# Shaping a nanobody against ferrous iron transport protein A

The target was bacterial ferrous iron transport protein A.

Target sequence: MPEPSDATLGQLRGKQVVVRLRTADPDRTWDLNAELASNDHTWLQLRNPRAGQRTFAVRRDMVVDIEPGKSAAGAVAG

Starting nanobody, numbered sequentially along the chain: QVQLQESGGGLVQPGGSLRLSCAASGTDFKFSLMGWYRQAPGKERELVASIGGNGETKYAESVEGRFTISRDNVKNTLYLQMNSLKPEDTAMYYCRDLFKDSWGQGTQVTVSS

In silico complex, binder last:
């Protein structure tokens, strides 16, 4: 499973994104709407739009796809 | 190691209600993706409902409007409120941590007159 590249994450940092996480069901993802606050080689730090400055971490290798998104109010929970 | 223990199953008449609970330990529950699955005799196990750490939910079409998944991140407990139960809801119900791929042992729900 390819994880997102450094170039892709660099383009998206600071922006609202849709992050698709793999789950234990192989044909199903869990989709998150959040700001990509920062990242390193192992982790993405995401900020929930309703959570102010708080971030939460997801593993980079759990990410199946990441793309530009709309505000969290317009997203459907996965 | 994640440990999950379901409870709250039982025998109920059609149209009745039950509330299932799943106590979790050995995981950072507030960040988990949790789900309820069910398996009727002779059928494959199916996802009934799921809930993320941020509280977002998804439901199978067959239960939407009748079942409500919820979580209590203080008690590390997952719930399934089942209303308007039908005989086809008869199944063993399991909770699962969908990120860690861990299963509970199941609780039986039987809907019969």
């Amino acid at each position: 499973m390819p994880e997102p590249s450094d170039a892709t994450l660099g383009q998206l940092r600071g922006k609202q994104v849709v992050v698709r996480l793999r789950t234990a069901d192989p044909d199903r993802t869990w989709d998150l709407n959040a700001e990509l606050a920062s990242n390193d080689h192992t982790w993405l730090q995401l900020r929930n739009p309703r959570a102010g400055q708080r971030t939460f971490a997801v593993r980079r290798d759990m990410v199946v796809d990441i793309e530009p998104g709309k505000s969290a109010a317009g997203a459907v929970a996965g | 190691q994640v440990q999950l223990q379901e409870s709250g199953g039982g025998l109920v008449q059609p149209g009745g209600s039950l509330r299932l609970s799943c106590a979790a330990s050995g995981t950072d529950f507030k960040f988990s993706l949790m789900g309820w699955y069910r398996q009727a005799p002779g059928k494959e196990r199916e996802l009934v409902a799921s809930i993320g750490g941020n509280g977002e939910t998804k439901y199978a079409e067959s239960v939407e409007g009748r079942f409500t998944i919820s979580r209590d991140n203080v008690k590390n407990t997952l719930y399934l409120q089942m209303n308007s139960l039908k005989p086809e809801d008869t199944a063993m119900y399991y909770c699962r941590d969908l990120f860690k791929d861990s299963w509970g042992q199941g609780t039986q729900v039987t809907v019969s007159s």

All structures and effects on binding described here were computed, not measured.

## The CDR2 and CDR3 loops

The first mutant, G52F/R96L, was expected to hurt binding. In the starting nanobody, Gly52 of CDR2 only grazed the target's Trp30, while Arg96 of CDR3 lay against target Ala24 and formed a salt bridge with Asp25. The mutant could not be placed reliably on the target. Leucine cannot make that salt bridge, which offers a plausible explanation, but the bulky new phenylalanine may also have contributed.

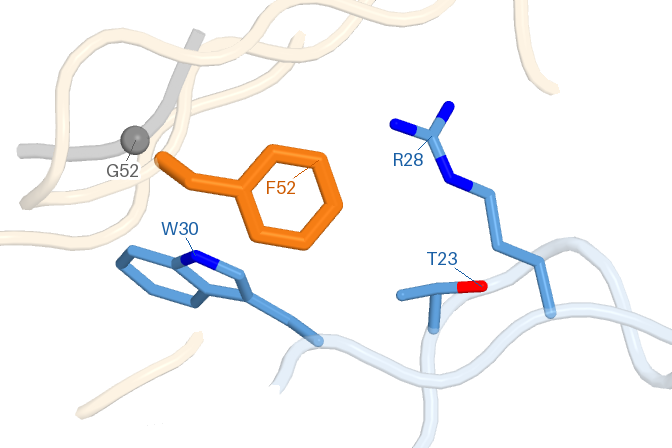
G52F, with the old side chain in gray, the new one in orange, and target Thr23, Arg28 and Trp30 in blue. Here and below, any dashes link polar atoms that lie close in one sampled model; a bond that most other predictions lack is treated as absent in the text.

With L98W, predicted affinity decreased. Leu98 in CDR3 had rested on the target's Thr23 and shared a backbone-to-backbone hydrogen bond with Ala24. No dependable binding mode emerged with tryptophan, whose large ring may be hard to fit where the two main chains run so close.

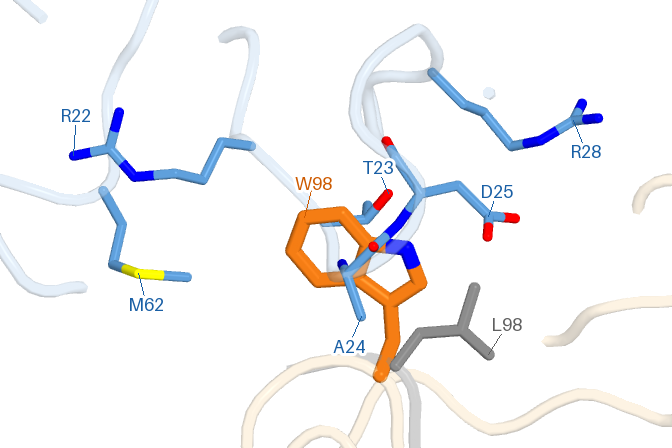
L98W laid onto the earlier pose, beside target Thr23, Ala24 and Asp25.

I51F, in CDR2, was predicted to destabilize the complex, so the starting design remained the incumbent, the best so far. Ile51 had made only glancing contact with target Trp30, and the mutant's placement was uncertain. The contacts did not explain this loss.

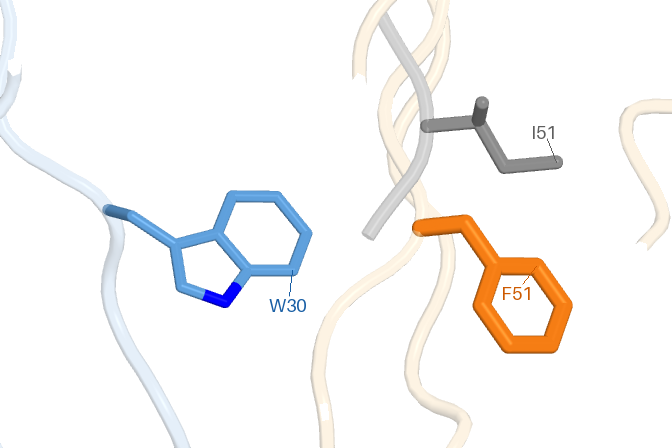
I51F next to the target's Trp30.

## Around the target's Trp43 and Phe56

F31H was expected to help, and it became the incumbent. In CDR1, Phe31 had merely brushed the target's Phe56, whereas His31 settled against target Trp43 and Ala57. Histidine keeps a flat ring but is smaller and more polar, which may have suited this patch better.

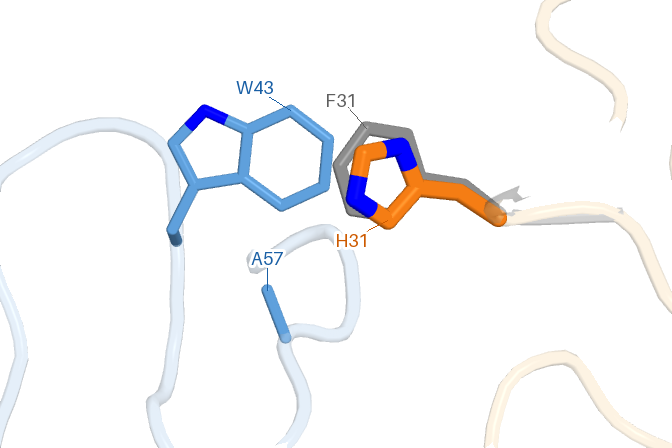
F31H with target Trp43 and Ala57, the old binder laid onto the new pose.

Adding N54L left predicted affinity essentially unchanged. Asn54 in CDR2 already touched target Phe56; leucine kept that contact, leaned on Asn48 and hydrogen-bonded to it through its own backbone. The binder's His31 and Phe99 also reached Phe56, and His31 gained a hydrogen bond to the backbone of target Ala57 while leaving Trp43. The extra contacts brought no net benefit, and the change was not kept.

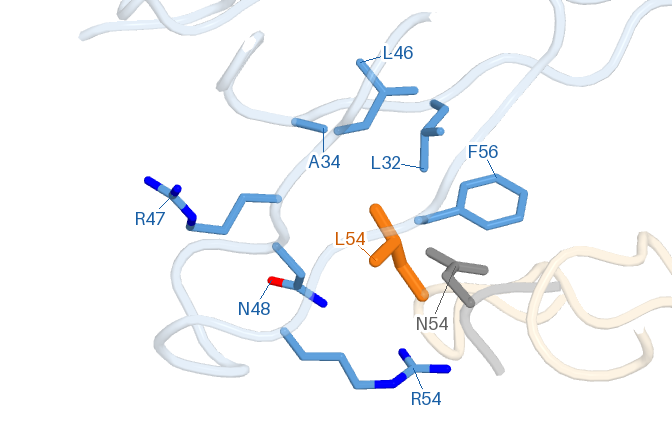
N54L among target residues including Leu32, Asn48 and Phe56.

## CDR3 along the target's Leu21 to Asp25

F99Y was predicted to destabilize the complex severely. The binder's Phe99 had nestled against Leu21 and Met62 of the target, both nonpolar. Tyrosine adds only a hydroxyl, yet it gave no trustworthy model of the complex. Perhaps that polar group found neither room nor a partner among these greasy side chains.

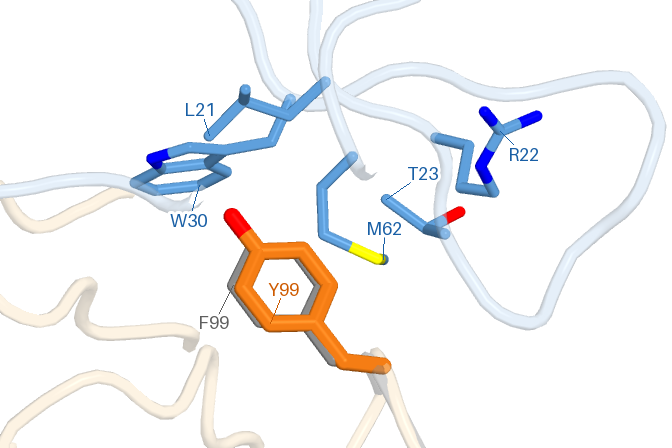
F99Y superimposed on the earlier pose, near target Leu21 and Met62.

Predicted affinity decreased sharply with L98I. In the incumbent, Leu98's main contact was its backbone hydrogen bond with target Ala24, and with isoleucine the binder's position became unclear. The two side chains are the same size, so shape probably mattered: isoleucine branches right beside the main chain.

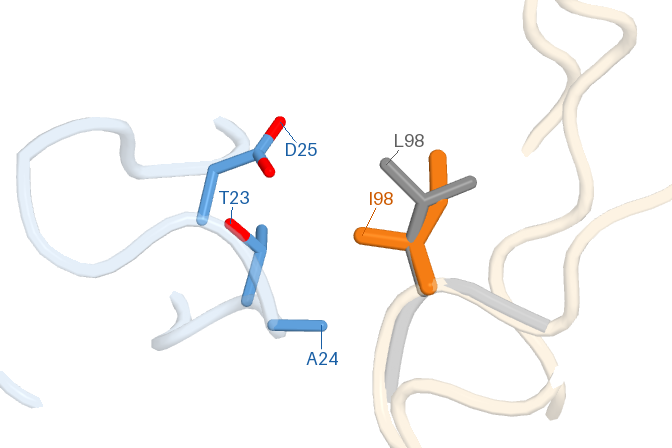
L98I overlaid on the earlier pose, with target Thr23, Ala24 and Asp25.

L98Y was expected to hurt badly. Tyrosine could in principle make the same backbone bond to target Ala24, but no convincing complex was found. As with tryptophan, an aromatic ring seemed a poor substitute for leucine's compact shape.

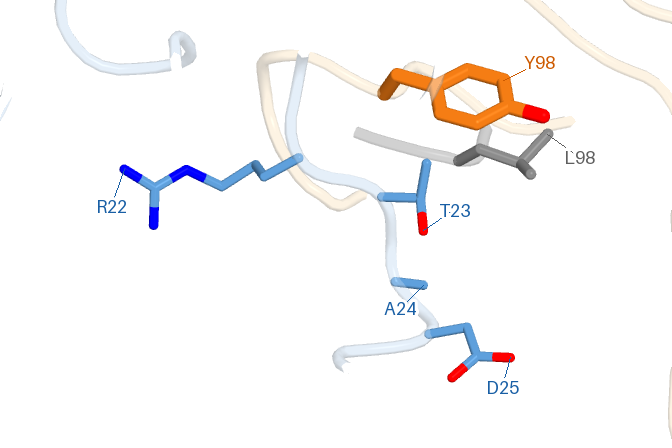
L98Y beside the target stretch from Arg22 to Asp25.

D101M brought a large decrease in predicted affinity. Asp101 of CDR3 had sat against target Ala24, and the methionine mutant had no well-defined pose. That modest contact hardly accounts for so large an effect, although the aspartate might have helped hold the loop in shape.

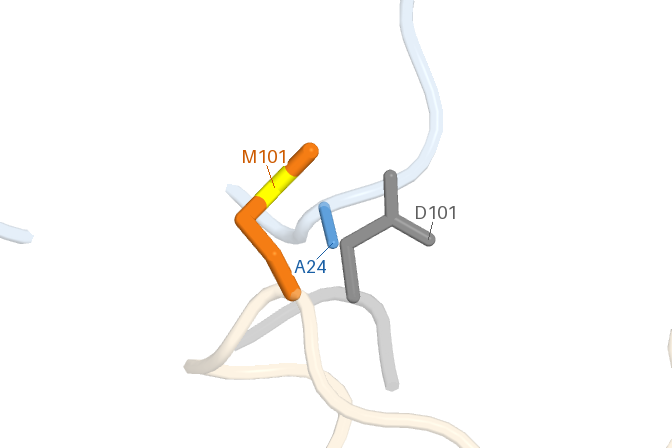
D101M and the target's Ala24.

## The Trp30 face and the Ala24 loop

K58P was predicted to be strongly destabilizing. Lys58, at the end of CDR2, had lain against the target's Trp30, and the mutant could not be positioned with confidence. Proline lacks lysine's long aliphatic stem and also restricts the backbone, and either could have been responsible.

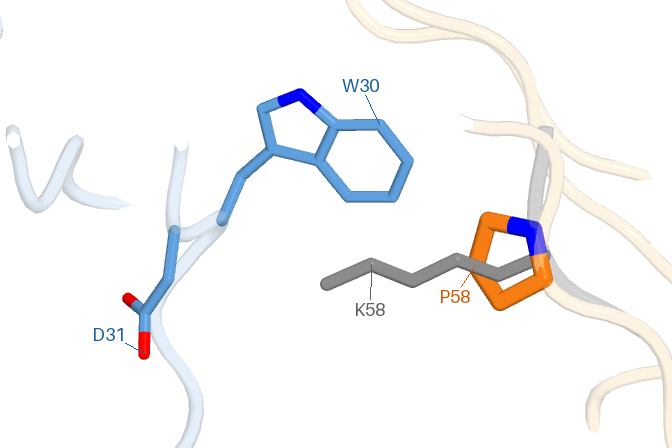
K58P laid onto the earlier pose, with target Trp30 and Asp31.

For N54L/E56N, predicted affinity decreased. Leu54 kept the contact with target Phe56 and added Leu32, while the binder's Asn56 touched Trp30 just as Glu56 had. In CDR1, His31 shifted from target Trp43 to Phe56. Since N54L alone had been neutral, the shorter, uncharged Asn56 was the likelier cause, at least in this pairing, though the contacts did not show why.

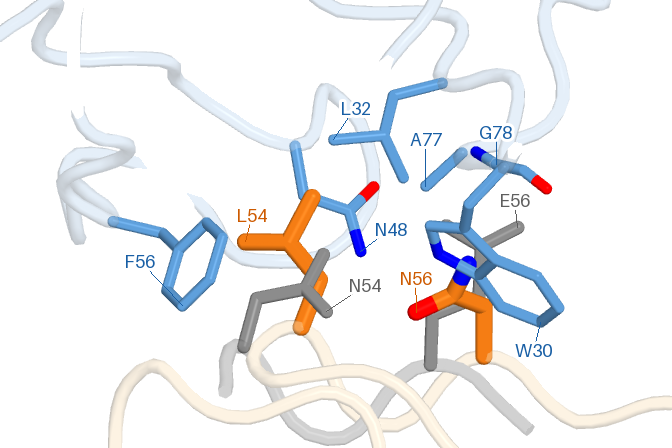
N54L/E56N with target Trp30, Leu32, Asn48 and Phe56.

Back in CDR3, L98F was expected to hurt considerably. Where leucine had supported the backbone pairing with target Ala24, phenylalanine yielded no reliable arrangement. This suggested that tyrosine's trouble had gone beyond its hydroxyl, and that being hydrophobic was not enough here.

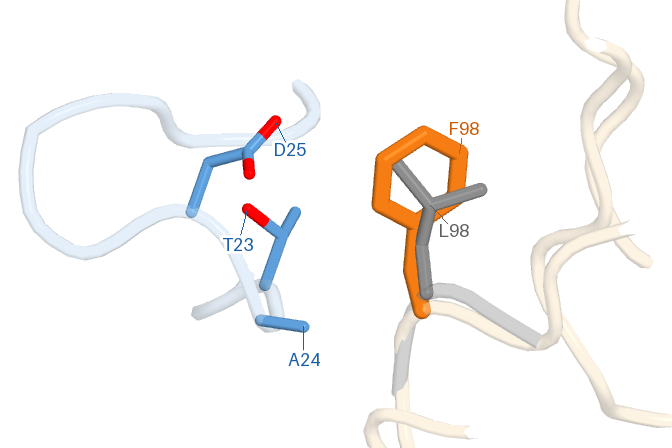
L98F superimposed on the earlier pose, near target Thr23, Ala24 and Asp25.

G52L was predicted to stabilize the complex greatly, and it joined F31H in the incumbent. Gly52, with no side chain, had scarcely reached the target's Trp30. Leucine extended from CDR2 to meet Trp30, Leu32 and Phe56, apparently filling an empty hydrophobic space on the target. The earlier phenylalanine at this position had come with R96L, so it was no clean test of whether a ring could do the same.

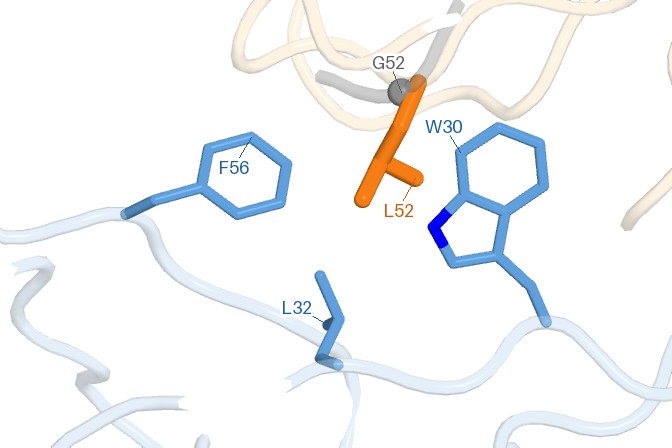
G52L with the target's Trp30, Leu32 and Phe56.

With S50T/E56I, predicted affinity increased, and both CDR2 changes were carried forward. Ser50 had only skimmed target Trp30, but threonine pressed against it and formed a hydrogen bond. Glu56 had by now only faint contact with target Trp30, Leu32 and Asn48, whereas isoleucine fitted against Trp30, Asn48 and Phe56.

Elsewhere, the binder's Lys58 gained a hydrogen bond to the backbone of target Asp31, while its Leu33 and Leu52 lost contact with Thr23 and Leu32, respectively. Better coverage of the target's aromatic rings probably outweighed those losses, but neither change was tested alone.

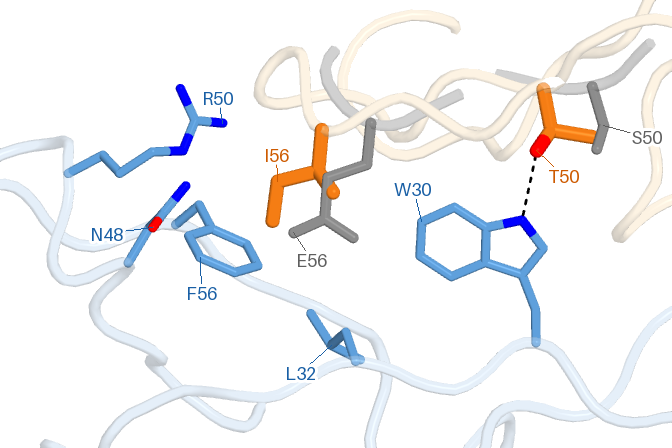
S50T/E56I with target Trp30, Leu32, Asn48 and Phe56.

## CDR1 and CDR3 around the target's Thr23

L33Y/R96Q was expected to hurt a great deal. Leu33 in CDR1 had touched target Trp30, and Arg96 had supplied the contact with Ala24 and the salt bridge to Asp25. The mutant's binding mode was unresolved. It both removed a positive charge and added a bulky ring, so the blame could not be divided.

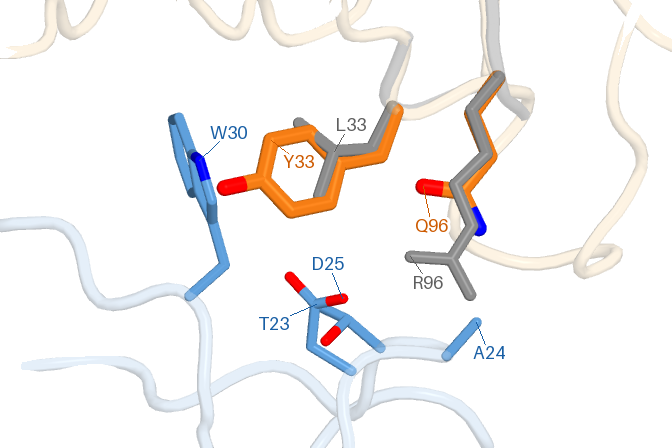
L33Y/R96Q overlaid on the earlier pose, with target Thr23, Ala24, Asp25 and Trp30.

Predicted affinity decreased steeply for D28L/F99D. Asp28 in CDR1 had been at the fringe of target Trp43, while Phe99 had covered Leu21 and Met62. No credible pose was obtained. A charge facing that nonpolar patch was the more likely problem, in keeping with F99Y, though D28L could have played a part.

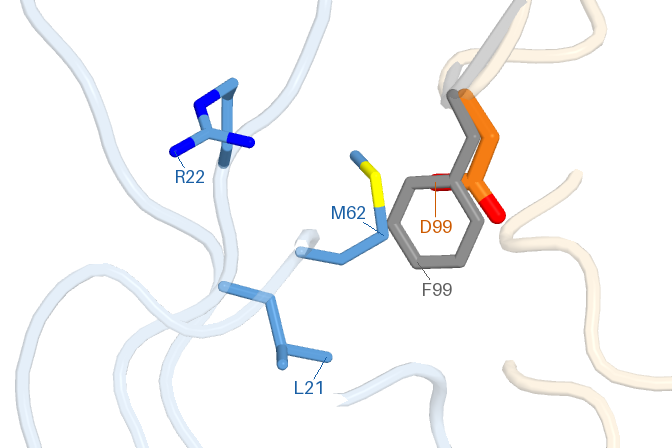
F99D laid onto the earlier pose, beside target Leu21, Arg22 and Met62.

L33F was predicted to destabilize the complex markedly. The ring kept leucine's contact with target Trp30 and added Leu21 and Thr23. The binder's Leu47, Leu52 and Ile56 also picked up target Trp30, Val58 and Leu32, respectively. However, Thr50 lost its hydrogen bond to Trp30, Leu52 came off that same ring, and Asn54 left target Phe56. The larger residue seemed to win its contacts by disturbing the fit of CDR2.

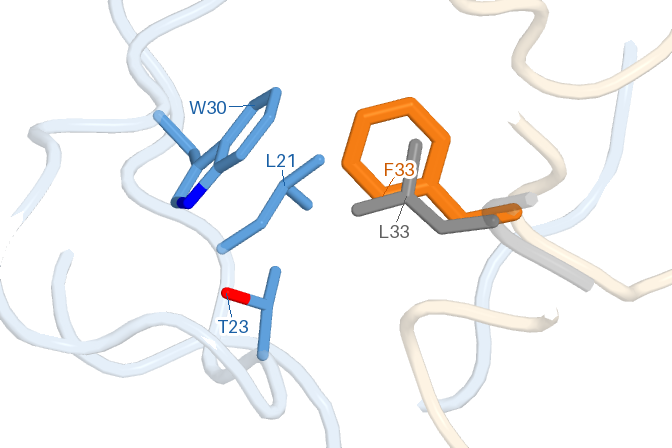
L33F with the target's Leu21, Thr23 and Trp30.

For L98Q, the decrease in predicted affinity was large. Glutamine preserved the backbone pairing with target Ala24 and added a hydrogen bond to that residue's main chain, while the binder's Leu52 reached Leu21. But the contact that Leu98 made with target Thr23 in the incumbent disappeared. Together with the other substitutions here, this suggested a need for both leucine's shape and its nonpolar surface.

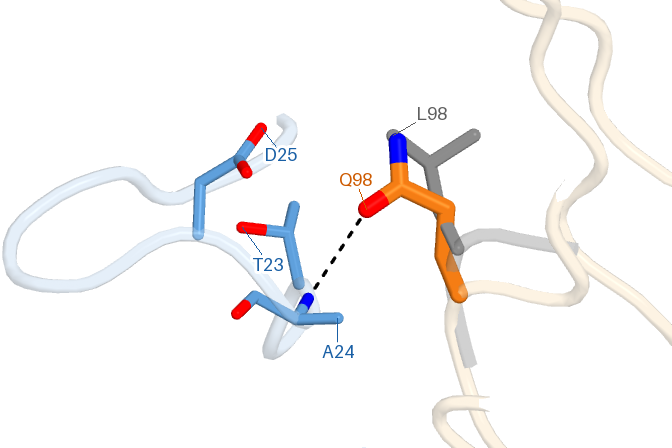
L98Q beside target Thr23, Ala24 and Asp25.

L33Q was expected to hurt substantially. Leu33 had offered a nonpolar surface to target Trp30, and with glutamine the complex could not be modelled with any certainty. Given the aromatic mutants as well, this position appeared sensitive to both polarity and bulk.

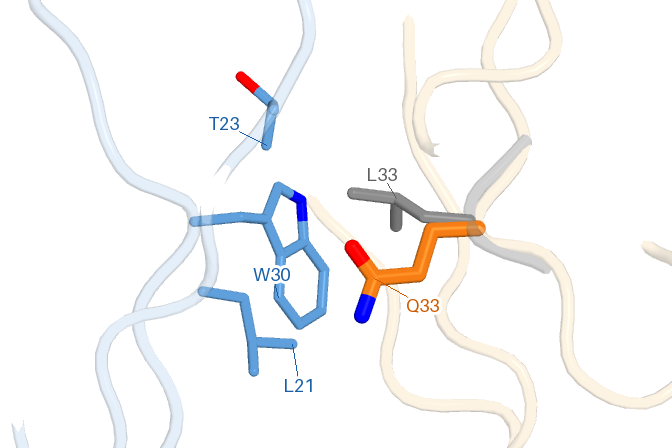
L33Q superimposed on the earlier pose, near target Leu21, Thr23 and Trp30.

## The whole interface

The best design overall was F31H/S50T/G52L/E56I. Its interface was modelled with confidence, and its predicted affinity was far higher than that of the starting nanobody.

Final sequence: QVQLQESGGGLVQPGGSLRLSCAASGTDFKHSLMGWYRQAPGKERELVATILGNGITKYAESVEGRFTISRDNVKNTLYLQMNSLKPEDTAMYYCRDLFKDSWGQGTQVTVSS

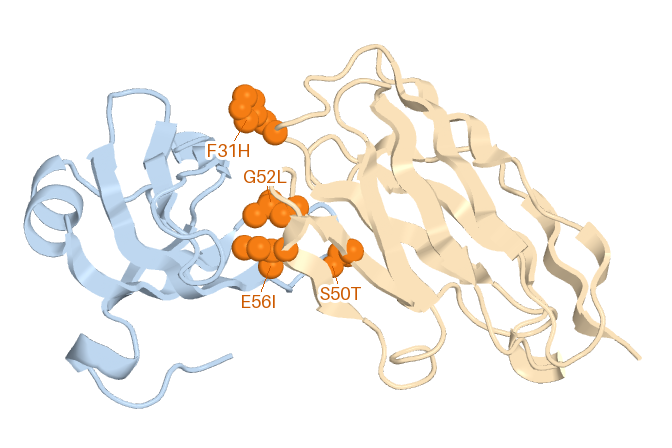
The final complex, with the target in pale blue, the binder in pale orange and the side chains that differ from the start as orange spheres.

The predictions favored a binder that covered the target's Trp30 and Phe56 with medium-sized aliphatic side chains. Leu52 gave the largest gain, and Thr50 and Ile56 helped as a pair, with threonine adding a hydrogen bond. The binder's Leu33, Asn54 and Lys58 completed this surface, while His31 offered a small ring to target Trp43.

Along the target's Leu21 to Asp25, the predictions favored leaving CDR3 intact: Leu98 for Thr23 and the backbone of Ala24, Phe99 for Leu21 and Met62, and Asp101 beside Ala24. Target Asp25 was met by a hydrogen bond from framework Tyr37 and by the positive charge of Arg96, though neither was probed alone. The changes to avoid were rings or glutamine at binder positions 33 and 98, even isoleucine at 98, polar groups at 99, phenylalanine at 51, proline at 58 and methionine at 101.